# DUF3253 domain-containing protein (Chitinophaga): minibinder design notes

The target is a DUF3253 domain-containing protein from Chitinophaga, and the binder is an 85-residue minibinder built from three helices. Structures and outcomes here are all computed; no experiment stands behind any of them, and whether any of these designs really binds is unknown.

Target sequence: MHQNSIISKQIISTVTQRGPDKSTCPSEIARMLFADNWRDYMQQVRDVAIDLQKKGLIIITQKGLPVDINDFKGPIRIKLQNKL

Starting binder sequence: NKNYTPEEFDKLFDKFKENIEDFLYYVFMNEKKSLEKAIKDYKQTLKDVEEMRKNEELLSPQDKKDLKTLEELLKEAKEILEKLQ

Modelled complex:
């Protein structure tokens, strides 16, 4: 639970710093927080990003298009939700 | 391509960063075919960034900072690639 809060805050801080036209990705967040252990946390970061999209704070994209958060595979990008 | 407009550099920066990040994803997934393709794209990105460095005096201060960011990411990815052999 505490670890998900740290991940959530790092995602929000990173996309906010980058602005609405730029993005981050799970591997960048995992490396920032967990350094050499980043692979072990990749799925957790992806799961936290899904929760953040459900809350309307970020958008998960692939090839510039929003994903179906219930059924996606492959590399993703995370960016700030533009509508707010 | 020795002289980049700011728009051209931004597009190349995004493409190079995406290639490196896709490589790291496929390392995480450990899928052989996808990783082989991603390694090839990583190696091409490394060549392109090295060429950009050769002409760094033609880059803005911000583009130089972005180029350094790409070089640091490439170095980190290289270390991961070396562990995969």
């Amino acid at each position: 639970m505490h670890q998900n809060s740290i991940i959530s805050k790092q995602i929000i801080s990173t996309v906010t710093q980058r602005g609405p036209d730029k993005s981050t990705c799970p591997s960048e967040i995992a490396r920032m927080l967990f350094a050499d252990n980043w692979r072990d946390y990749m799925q957790q970061v992806r799961d936290v990003a899904i929760d953040l999209q459900k809350k309307g704070l970020i958008i998960i994209t692939q090839k510039g298009l929003p994903v179906d958060i219930n059924d996606f595979k492959g590399p993703i990008r995370i960016k700030l939700q533009n509508k707010l | 391509n020795k002289n980049y407009t700011p728009e051209e550099f931004d597009k190349l920066f995004d493409k190079f960063k995406e290639n490196i990040e896709d490589f790291l994803y496929y390392v995480f997934m450990n899928e052989k075919k996808s990783l082989e393709k991603a390694i090839k794209d990583y190696k091409q990105t490394l060549k392109d960034v090295e060429e950009m460095r050769k002409n760094e005096e033609l880059l803005s201060p911000q583009d130089k900072k972005d180029l350094k960011t790409l070089e640091e990411l490439l170095k980190e990815a290289k270390e991961i690639l070396e562990k995969l052999q």

The site poses a mixed chemical problem. It is rich in positive charge, with Lys22, Arg31, Arg39 and Arg77 on the target, yet the acidic Glu28 sits among them. Beside this charged region lies a greasy patch formed by Trp38 and Met42, and at another edge a loop presents Gly74 and Pro75. A binder has to answer the positive charge without crowding Glu28, and still bury enough nonpolar surface.

The starting binder meets the site mostly with helix 1, whose residues run from Asp14 near Lys22 to Phe28 on the greasy patch. Helix 3 adds Glu76 and Ile80. Each candidate below is built on the best design so far and compared with it.

## 1. E21Q + K33P

On the binder's helix 1, Glu21 touches target Cys25 and forms a salt bridge with Arg77, but it also lies near the like-charged Glu28. Lys33, in a loop, has no lasting target contact.

Variant E21Q + K33P is annotated as affinity-lowering, a plain drop in the prediction. The best design so far is still the starting binder. The model gives no reliable placement for the new side chains, so the contacts cannot say which mutation is responsible.

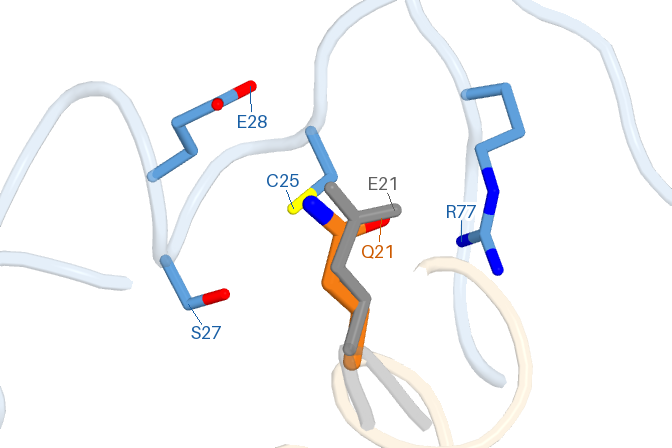
Close-up of E21Q, with the old side chain in gray, the new one in orange and target residues Cys25, Ser27, Glu28 and Arg77 in blue. Dashes in these pictures mark polar contacts in a single prediction; the text goes by what most predictions agree on, which may be fewer bonds.

## 2. D14E + F28L

Asp14 on helix 1 forms a salt bridge with target Lys22. Phe28, near the end of the same helix, covers Trp38, Arg39 and Met42.

The predicted effect of D14E + F28L on binding, judged against the best design so far, is a plain reduction, and the pair is dropped. The interface is not confidently modelled. Leu fills less space than Phe over the greasy patch, which may matter, but the two mutations are not separated here.

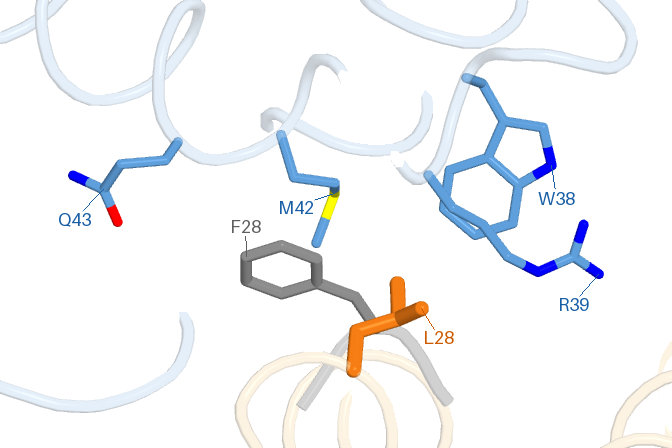
Close-up of F28L, with target residues Trp38, Arg39, Met42 and Gln43.

## 3. F28H

This candidate changes Phe28 alone, the ring that covers target Trp38, Arg39 and Met42.

Introduced into the best design so far, F28H produces a plain predicted loss in binding to the target, so Phe28 stays. No new contacts can be read with confidence. His is more polar than Phe, which probably suits the nonpolar surfaces of Trp38 and Met42 less well.

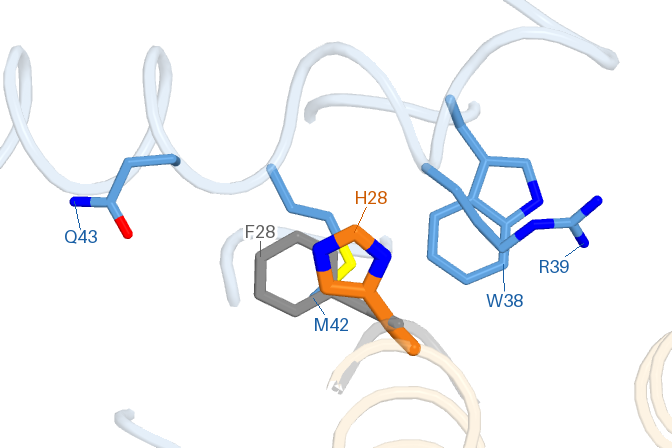
Close-up of F28H, with target residues Trp38, Arg39, Met42 and Gln43.

## 4. E76D + I80M

Both positions are on the binder's helix 3. Glu76 forms a salt bridge with target Arg31, and Ile80 rests against Trp38.

There is reason to expect, from the computed ranking, that E76D + I80M makes binding to the target weaker, by a plain margin. Neither mutation is kept. The new contacts are unresolved. Asp keeps the charge but is shorter than Glu, so it may reach Arg31 less well; the share due to I80M is unknown.

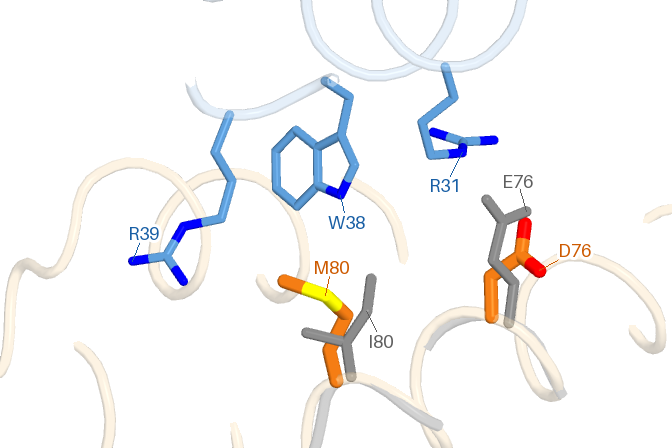
Close-up of E76D and I80M, laid onto the earlier design's pose, with target residues Arg31, Trp38 and Arg39.

## 5. K17Y + N30E

Lys17 on helix 1 forms a salt bridge with target Glu28, although it also lies near the like-charged Arg18. Asn30, in a loop, makes only slight contact with Arg39.

When K17Y + N30E is introduced into the best design so far, predicted binding to the target is plainly weakened, and the design is left as it was. The model does not settle on a dependable interface. Tyr cannot replace the positive charge that Lys17 offers Glu28, a possible part of the cost.

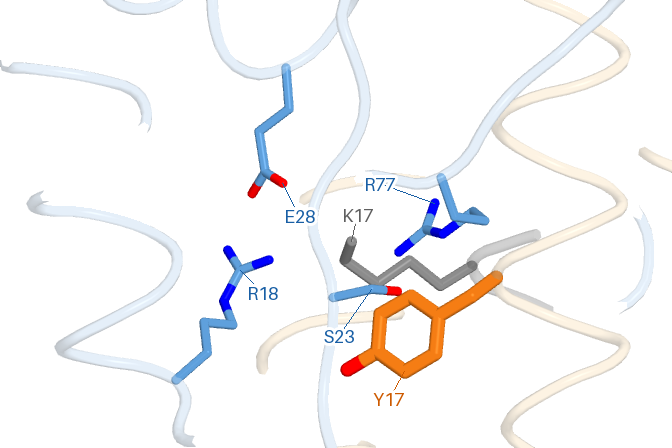
Close-up of K17Y, with target residues Arg18, Ser23, Glu28 and Arg77.

## 6. D14E

Here Asp14, the salt-bridge partner of target Lys22, is changed by itself.

Variant D14E is annotated as affinity-lowering, again a plain predicted drop, and Asp14 is retained. The new side chain has no trustworthy placement. Glu carries the same charge on a longer side chain, so charge alone does not account for the result, and the contacts offer no further explanation.

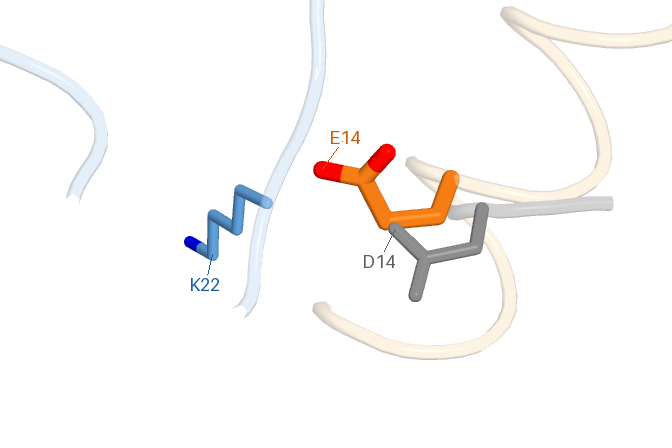
Close-up of D14E, with target residue Lys22.

## 7. Y25S + L73F

Tyr25 on helix 1 lies against target Gly74 and Pro75, and its side chain hydrogen-bonds to the backbone of Gly74. Leu73 on helix 3 has a marginal contact with Arg31.

The predicted effect of Y25S + L73F on binding, judged against the best design so far, is a plain reduction. Both original residues stay. No confident contacts emerge. Ser lacks the large aromatic ring that covers Gly74 and Pro75, a likely contributor, though L73F changes at the same time.

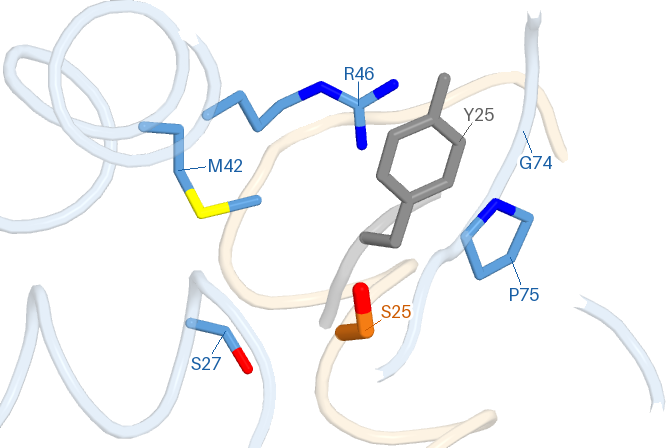
Close-up of Y25S, laid onto the earlier design's pose, with target residues Ser27, Met42, Arg46, Gly74 and Pro75.

## 8. E21K + F28L

Glu21 touches target Cys25 and pairs with Arg77, with Glu28 close by. Phe28 covers Trp38, Arg39 and Met42.

Introduced into the best design so far, E21K + F28L produces a plain predicted loss in binding to the target, and it is not carried forward. The modelled interface is too uncertain to read. Lys places a positive charge where Glu had met Arg77, so repulsion is a reasonable suspicion, but F28L may contribute too.

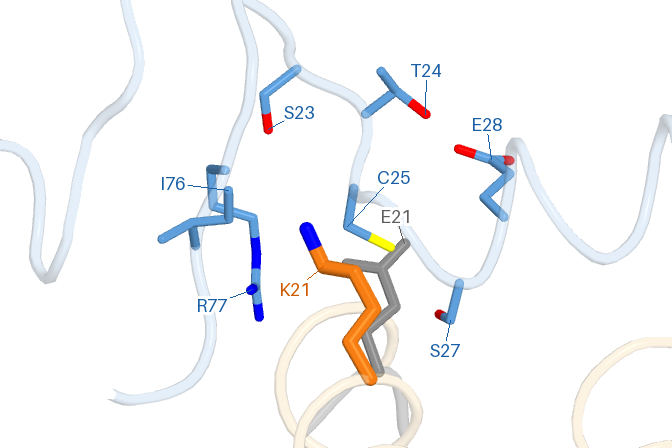
Close-up of E21K, laid onto the earlier design's pose, with target residues Ser23, Thr24, Cys25, Ser27, Glu28, Ile76 and Arg77.

## 9. F28L + T45S

Phe28 still covers target Trp38, Arg39 and Met42. Thr45, on helix 2, has no lasting target contact.

There is reason to expect that F28L + T45S makes binding to the target stronger, by a plain margin in the prediction, and both mutations are carried forward. The binder shifts on the target. Leu28 keeps Trp38 and Arg39 but gives up Met42, which Tyr25 now touches; Met29 gains Arg39, and Asp14 now also lies against Lys22. In exchange, Leu24 loses Ser27 and Trp38, and the backbone hydrogen bond from Val27 to Arg39 disappears. The smaller Leu may make room for this shift, but Ser45, still without a contact, cannot be ruled out as a contributor.

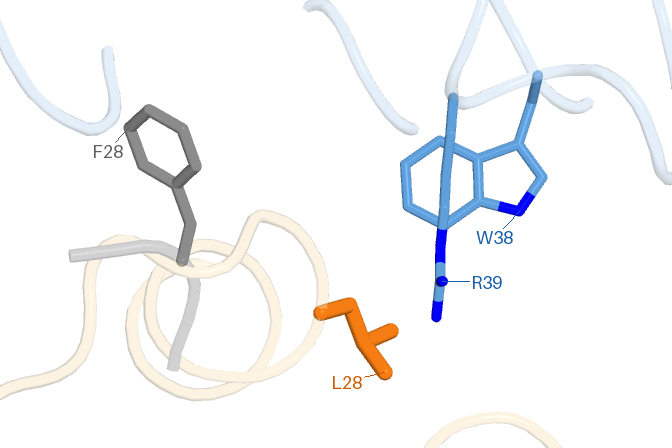
Close-up of F28L, with the old binder laid onto the new pose and target residues Trp38 and Arg39.

## 10. L73M

In the shifted pose, Leu73 on helix 3 rests against target Arg31.

When L73M is introduced into the best design so far, predicted binding to the target is weakened by a large margin, so Leu73 remains. The replacement has no confident placement. Leu and Met are both nonpolar and similar in size, and the contacts do not explain so large a drop.

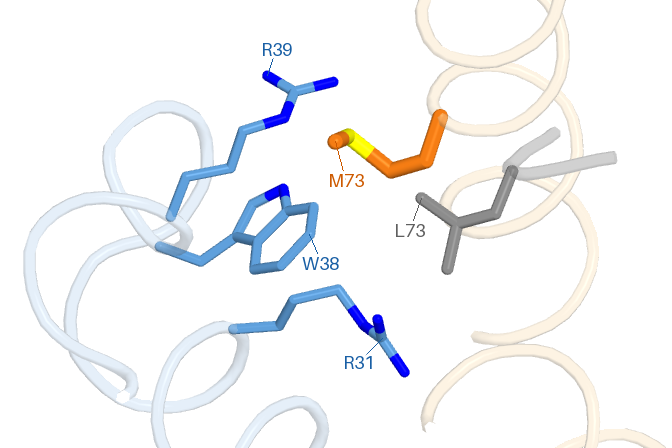
Close-up of L73M, with target residues Arg31, Trp38 and Arg39.

## 11. D14E + E21Q

Asp14 lies against target Lys22 and forms a salt bridge with it. Glu21 touches Cys25 and pairs with both Arg31 and Arg77, but remains near Glu28.

Variant D14E + E21Q is annotated as affinity-enhancing, with a large predicted gain, and both mutations join the best design so far. Glu14 still covers Lys22, and its side chain now hydrogen-bonds to the backbone of Ser23. Gln21 keeps Cys25 and hydrogen-bonds to Arg77. Glu18 gains a hydrogen bond to Ser23, while Thr69 loses Arg31. Gln removes the like charge beside Glu28 yet stays polar for Arg77, which may help in this pose; the gain cannot be divided between the two mutations.

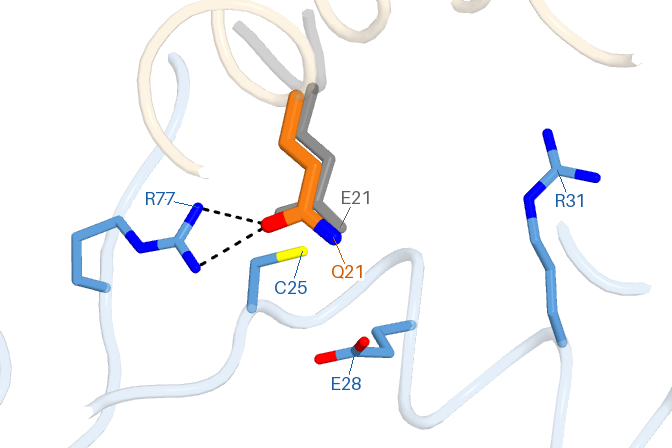
Close-up of E21Q, with target residues Cys25, Glu28, Arg31 and Arg77.

## 12. E18D + Y26K

Glu18 hydrogen-bonds to target Ser23 and lies along Arg77. Tyr26 covers Pro75.

The predicted effect of E18D + Y26K on binding, judged against the best design so far, is a large reduction, and neither mutation is kept. No reliable contacts replace the old ones. Asp is shorter than Glu and Lys lacks Tyr's aromatic ring, so either change could contribute.

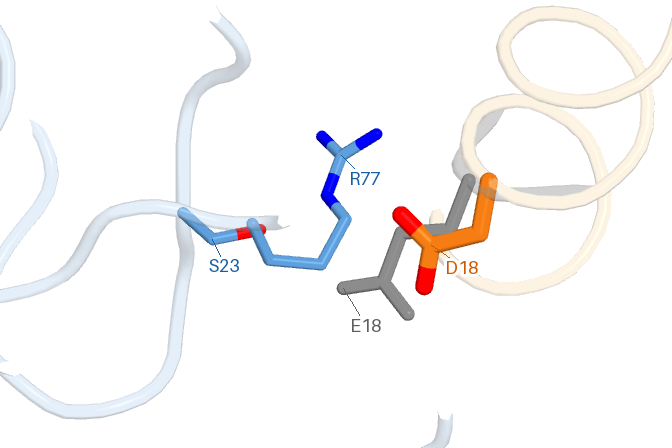
Close-up of E18D, laid onto the earlier design's pose, with target residues Ser23 and Arg77.

## 13. L28F + L59M

Leu28 touches target Trp38, and its backbone hydrogen-bonds to Arg39. Leu59, in a loop, has no lasting target contact.

Introduced into the best design so far, L28F + L59M produces a large predicted loss in binding to the target, so both Leu residues stay. Phe28 touches Trp38 and Arg39, but the backbone hydrogen bond is gone, as is the salt bridge between Lys17 and Glu28. The bulkier Phe may fit this pose less well; Met59 still touches nothing on the target, though its influence is not excluded.

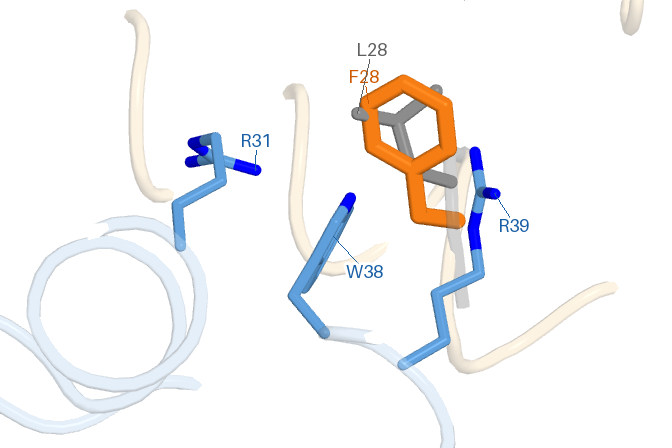
Close-up of L28F, with target residues Arg31, Trp38 and Arg39.

## 14. D10N + E31H

Asp10, early in helix 1, forms a salt bridge with target Lys22. Glu31, in a loop, has only a slight contact with Gly74.

There is reason to expect that D10N + E31H makes binding to the target much weaker, according to the prediction, and the pair is dropped. The new interface is unresolved. Asn lacks the negative charge that Asp10 offers Lys22, which may explain part of the loss.

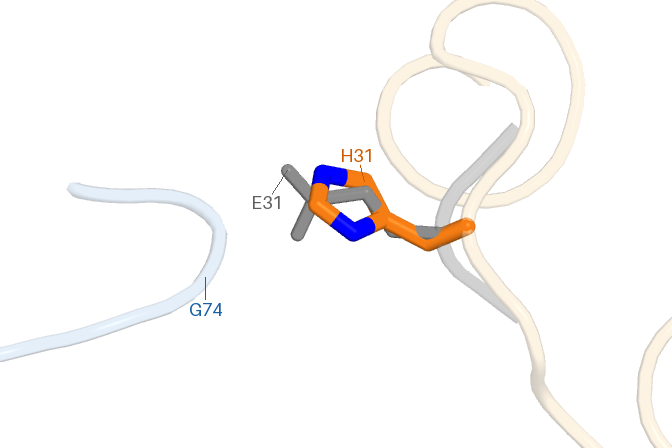
Close-up of E31H, laid onto the earlier design's pose, with target residue Gly74.

## 15. E14R

Glu14 covers target Lys22, and its side chain hydrogen-bonds to the backbone of Ser23.

When E14R is introduced into the best design so far, predicted binding to the target is weakened by a large margin, and Glu14 stays. No dependable contacts form. Arg brings a positive charge up to Lys22, so repulsion is the likely reason.

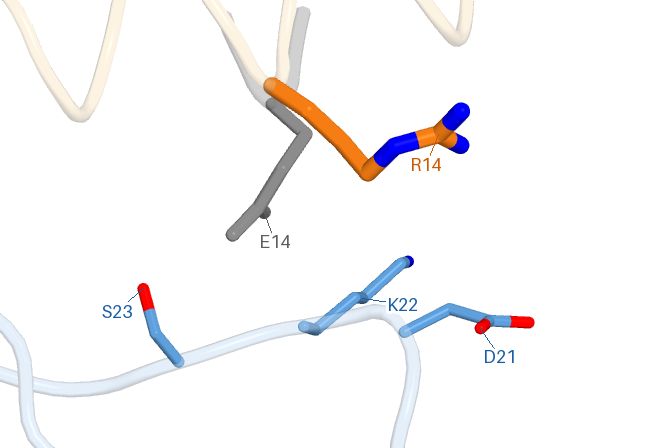
Close-up of E14R, laid onto the earlier design's pose, with target residues Asp21, Lys22 and Ser23.

## 16. Q21E + L28F

Gln21 touches target Cys25 and hydrogen-bonds to Arg77. Leu28 touches Trp38, with its backbone hydrogen-bonded to Arg39.

Variant Q21E + L28F is annotated as affinity-lowering, a plain drop in the prediction, and is not carried forward. Glu21 regains its salt bridge with Arg77 but again lies near Glu28. Phe28 touches Trp38 and Arg39 without the backbone hydrogen bond. The renewed like charge at Glu28 may offset the salt bridge, though the two mutations cannot be told apart.

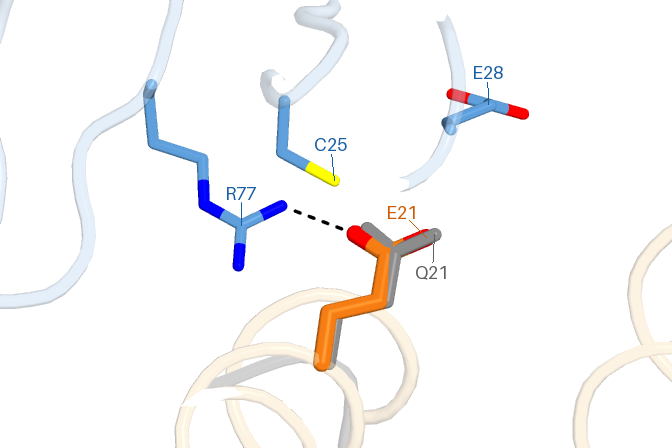
Close-up of Q21E, with target residues Cys25, Glu28 and Arg77.

## 17. K43E

Lys43, on helix 2, has no lasting contact with the target.

The predicted effect of K43E on binding, judged against the best design so far, is a plain improvement, and the mutation is carried forward. Glu43 makes no lasting contact either, so the interface does not explain the gain.

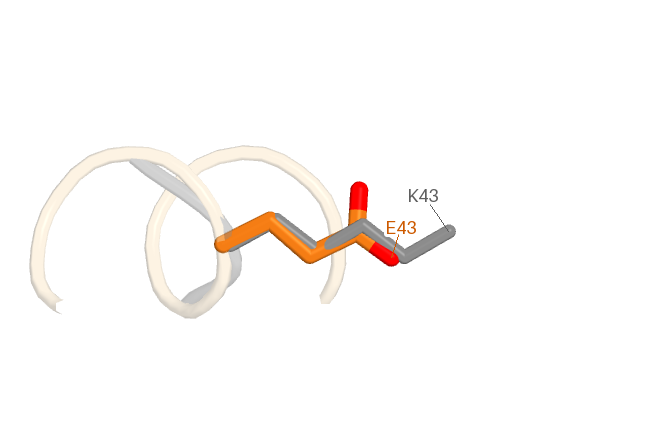
Close-up of K43E, where no target residue is close enough to be drawn.

## The final design

The overall best design carries D14E, E21Q, F28L, K43E and T45S. It is predicted to be far better than the starting binder, with a confidently modelled interface.

Final binder sequence: NKNYTPEEFDKLFEKFKENIQDFLYYVLMNEKKSLEKAIKDYEQSLKDVEEMRKNEELLSPQDKKDLKTLEELLKEAKEILEKLQ

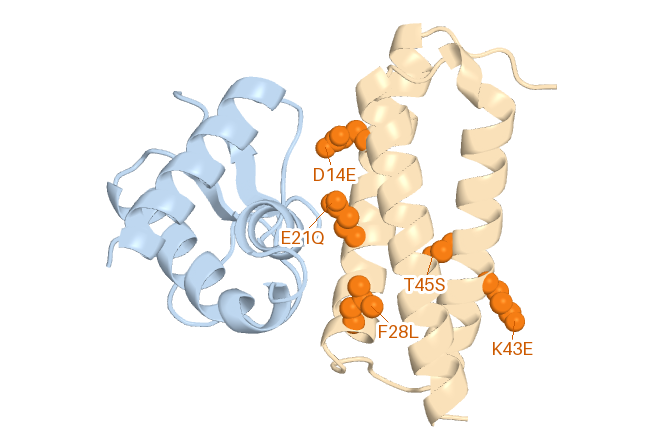
The whole final complex, with the target in pale blue, the binder in pale orange and the side chains that differ from the start as orange spheres.

## What this target wants from a binder

The predictions favor a helix 1 that carries most of the interface. Near target Lys22 they favor acidic side chains, Asp10 and Glu14. Glu14 is favored only alongside Gln21 in the shifted pose, since D14E alone lost in the original one; Arg at this position fares much worse.

Facing Arg77, Glu18 and Asp22 supply negative charge. Between Arg77 and Glu28, position 21 seems to want a polar, uncharged Gln, but only in the later pose, and every test there came with a partner mutation.

On the greasy patch, Leu28 and Met29 meet Trp38. Leu28 is favored in the shifted pose, although F28L lost in two earlier pairings and won beside T45S. His28 lost on its own. Tyr25 and Tyr26 cover the Gly74 and Pro75 loop, and replacing either, always with a second change, was unfavorable. On helix 3, Leu73 against Arg31 looks sensitive: even Met costs a great deal.

What the predictions advise against is positive charge facing Lys22 and, less certainly, Arg77. They also suggest testing mutations again after the pose shifts, and not ignoring positions away from the interface, as K43E shows.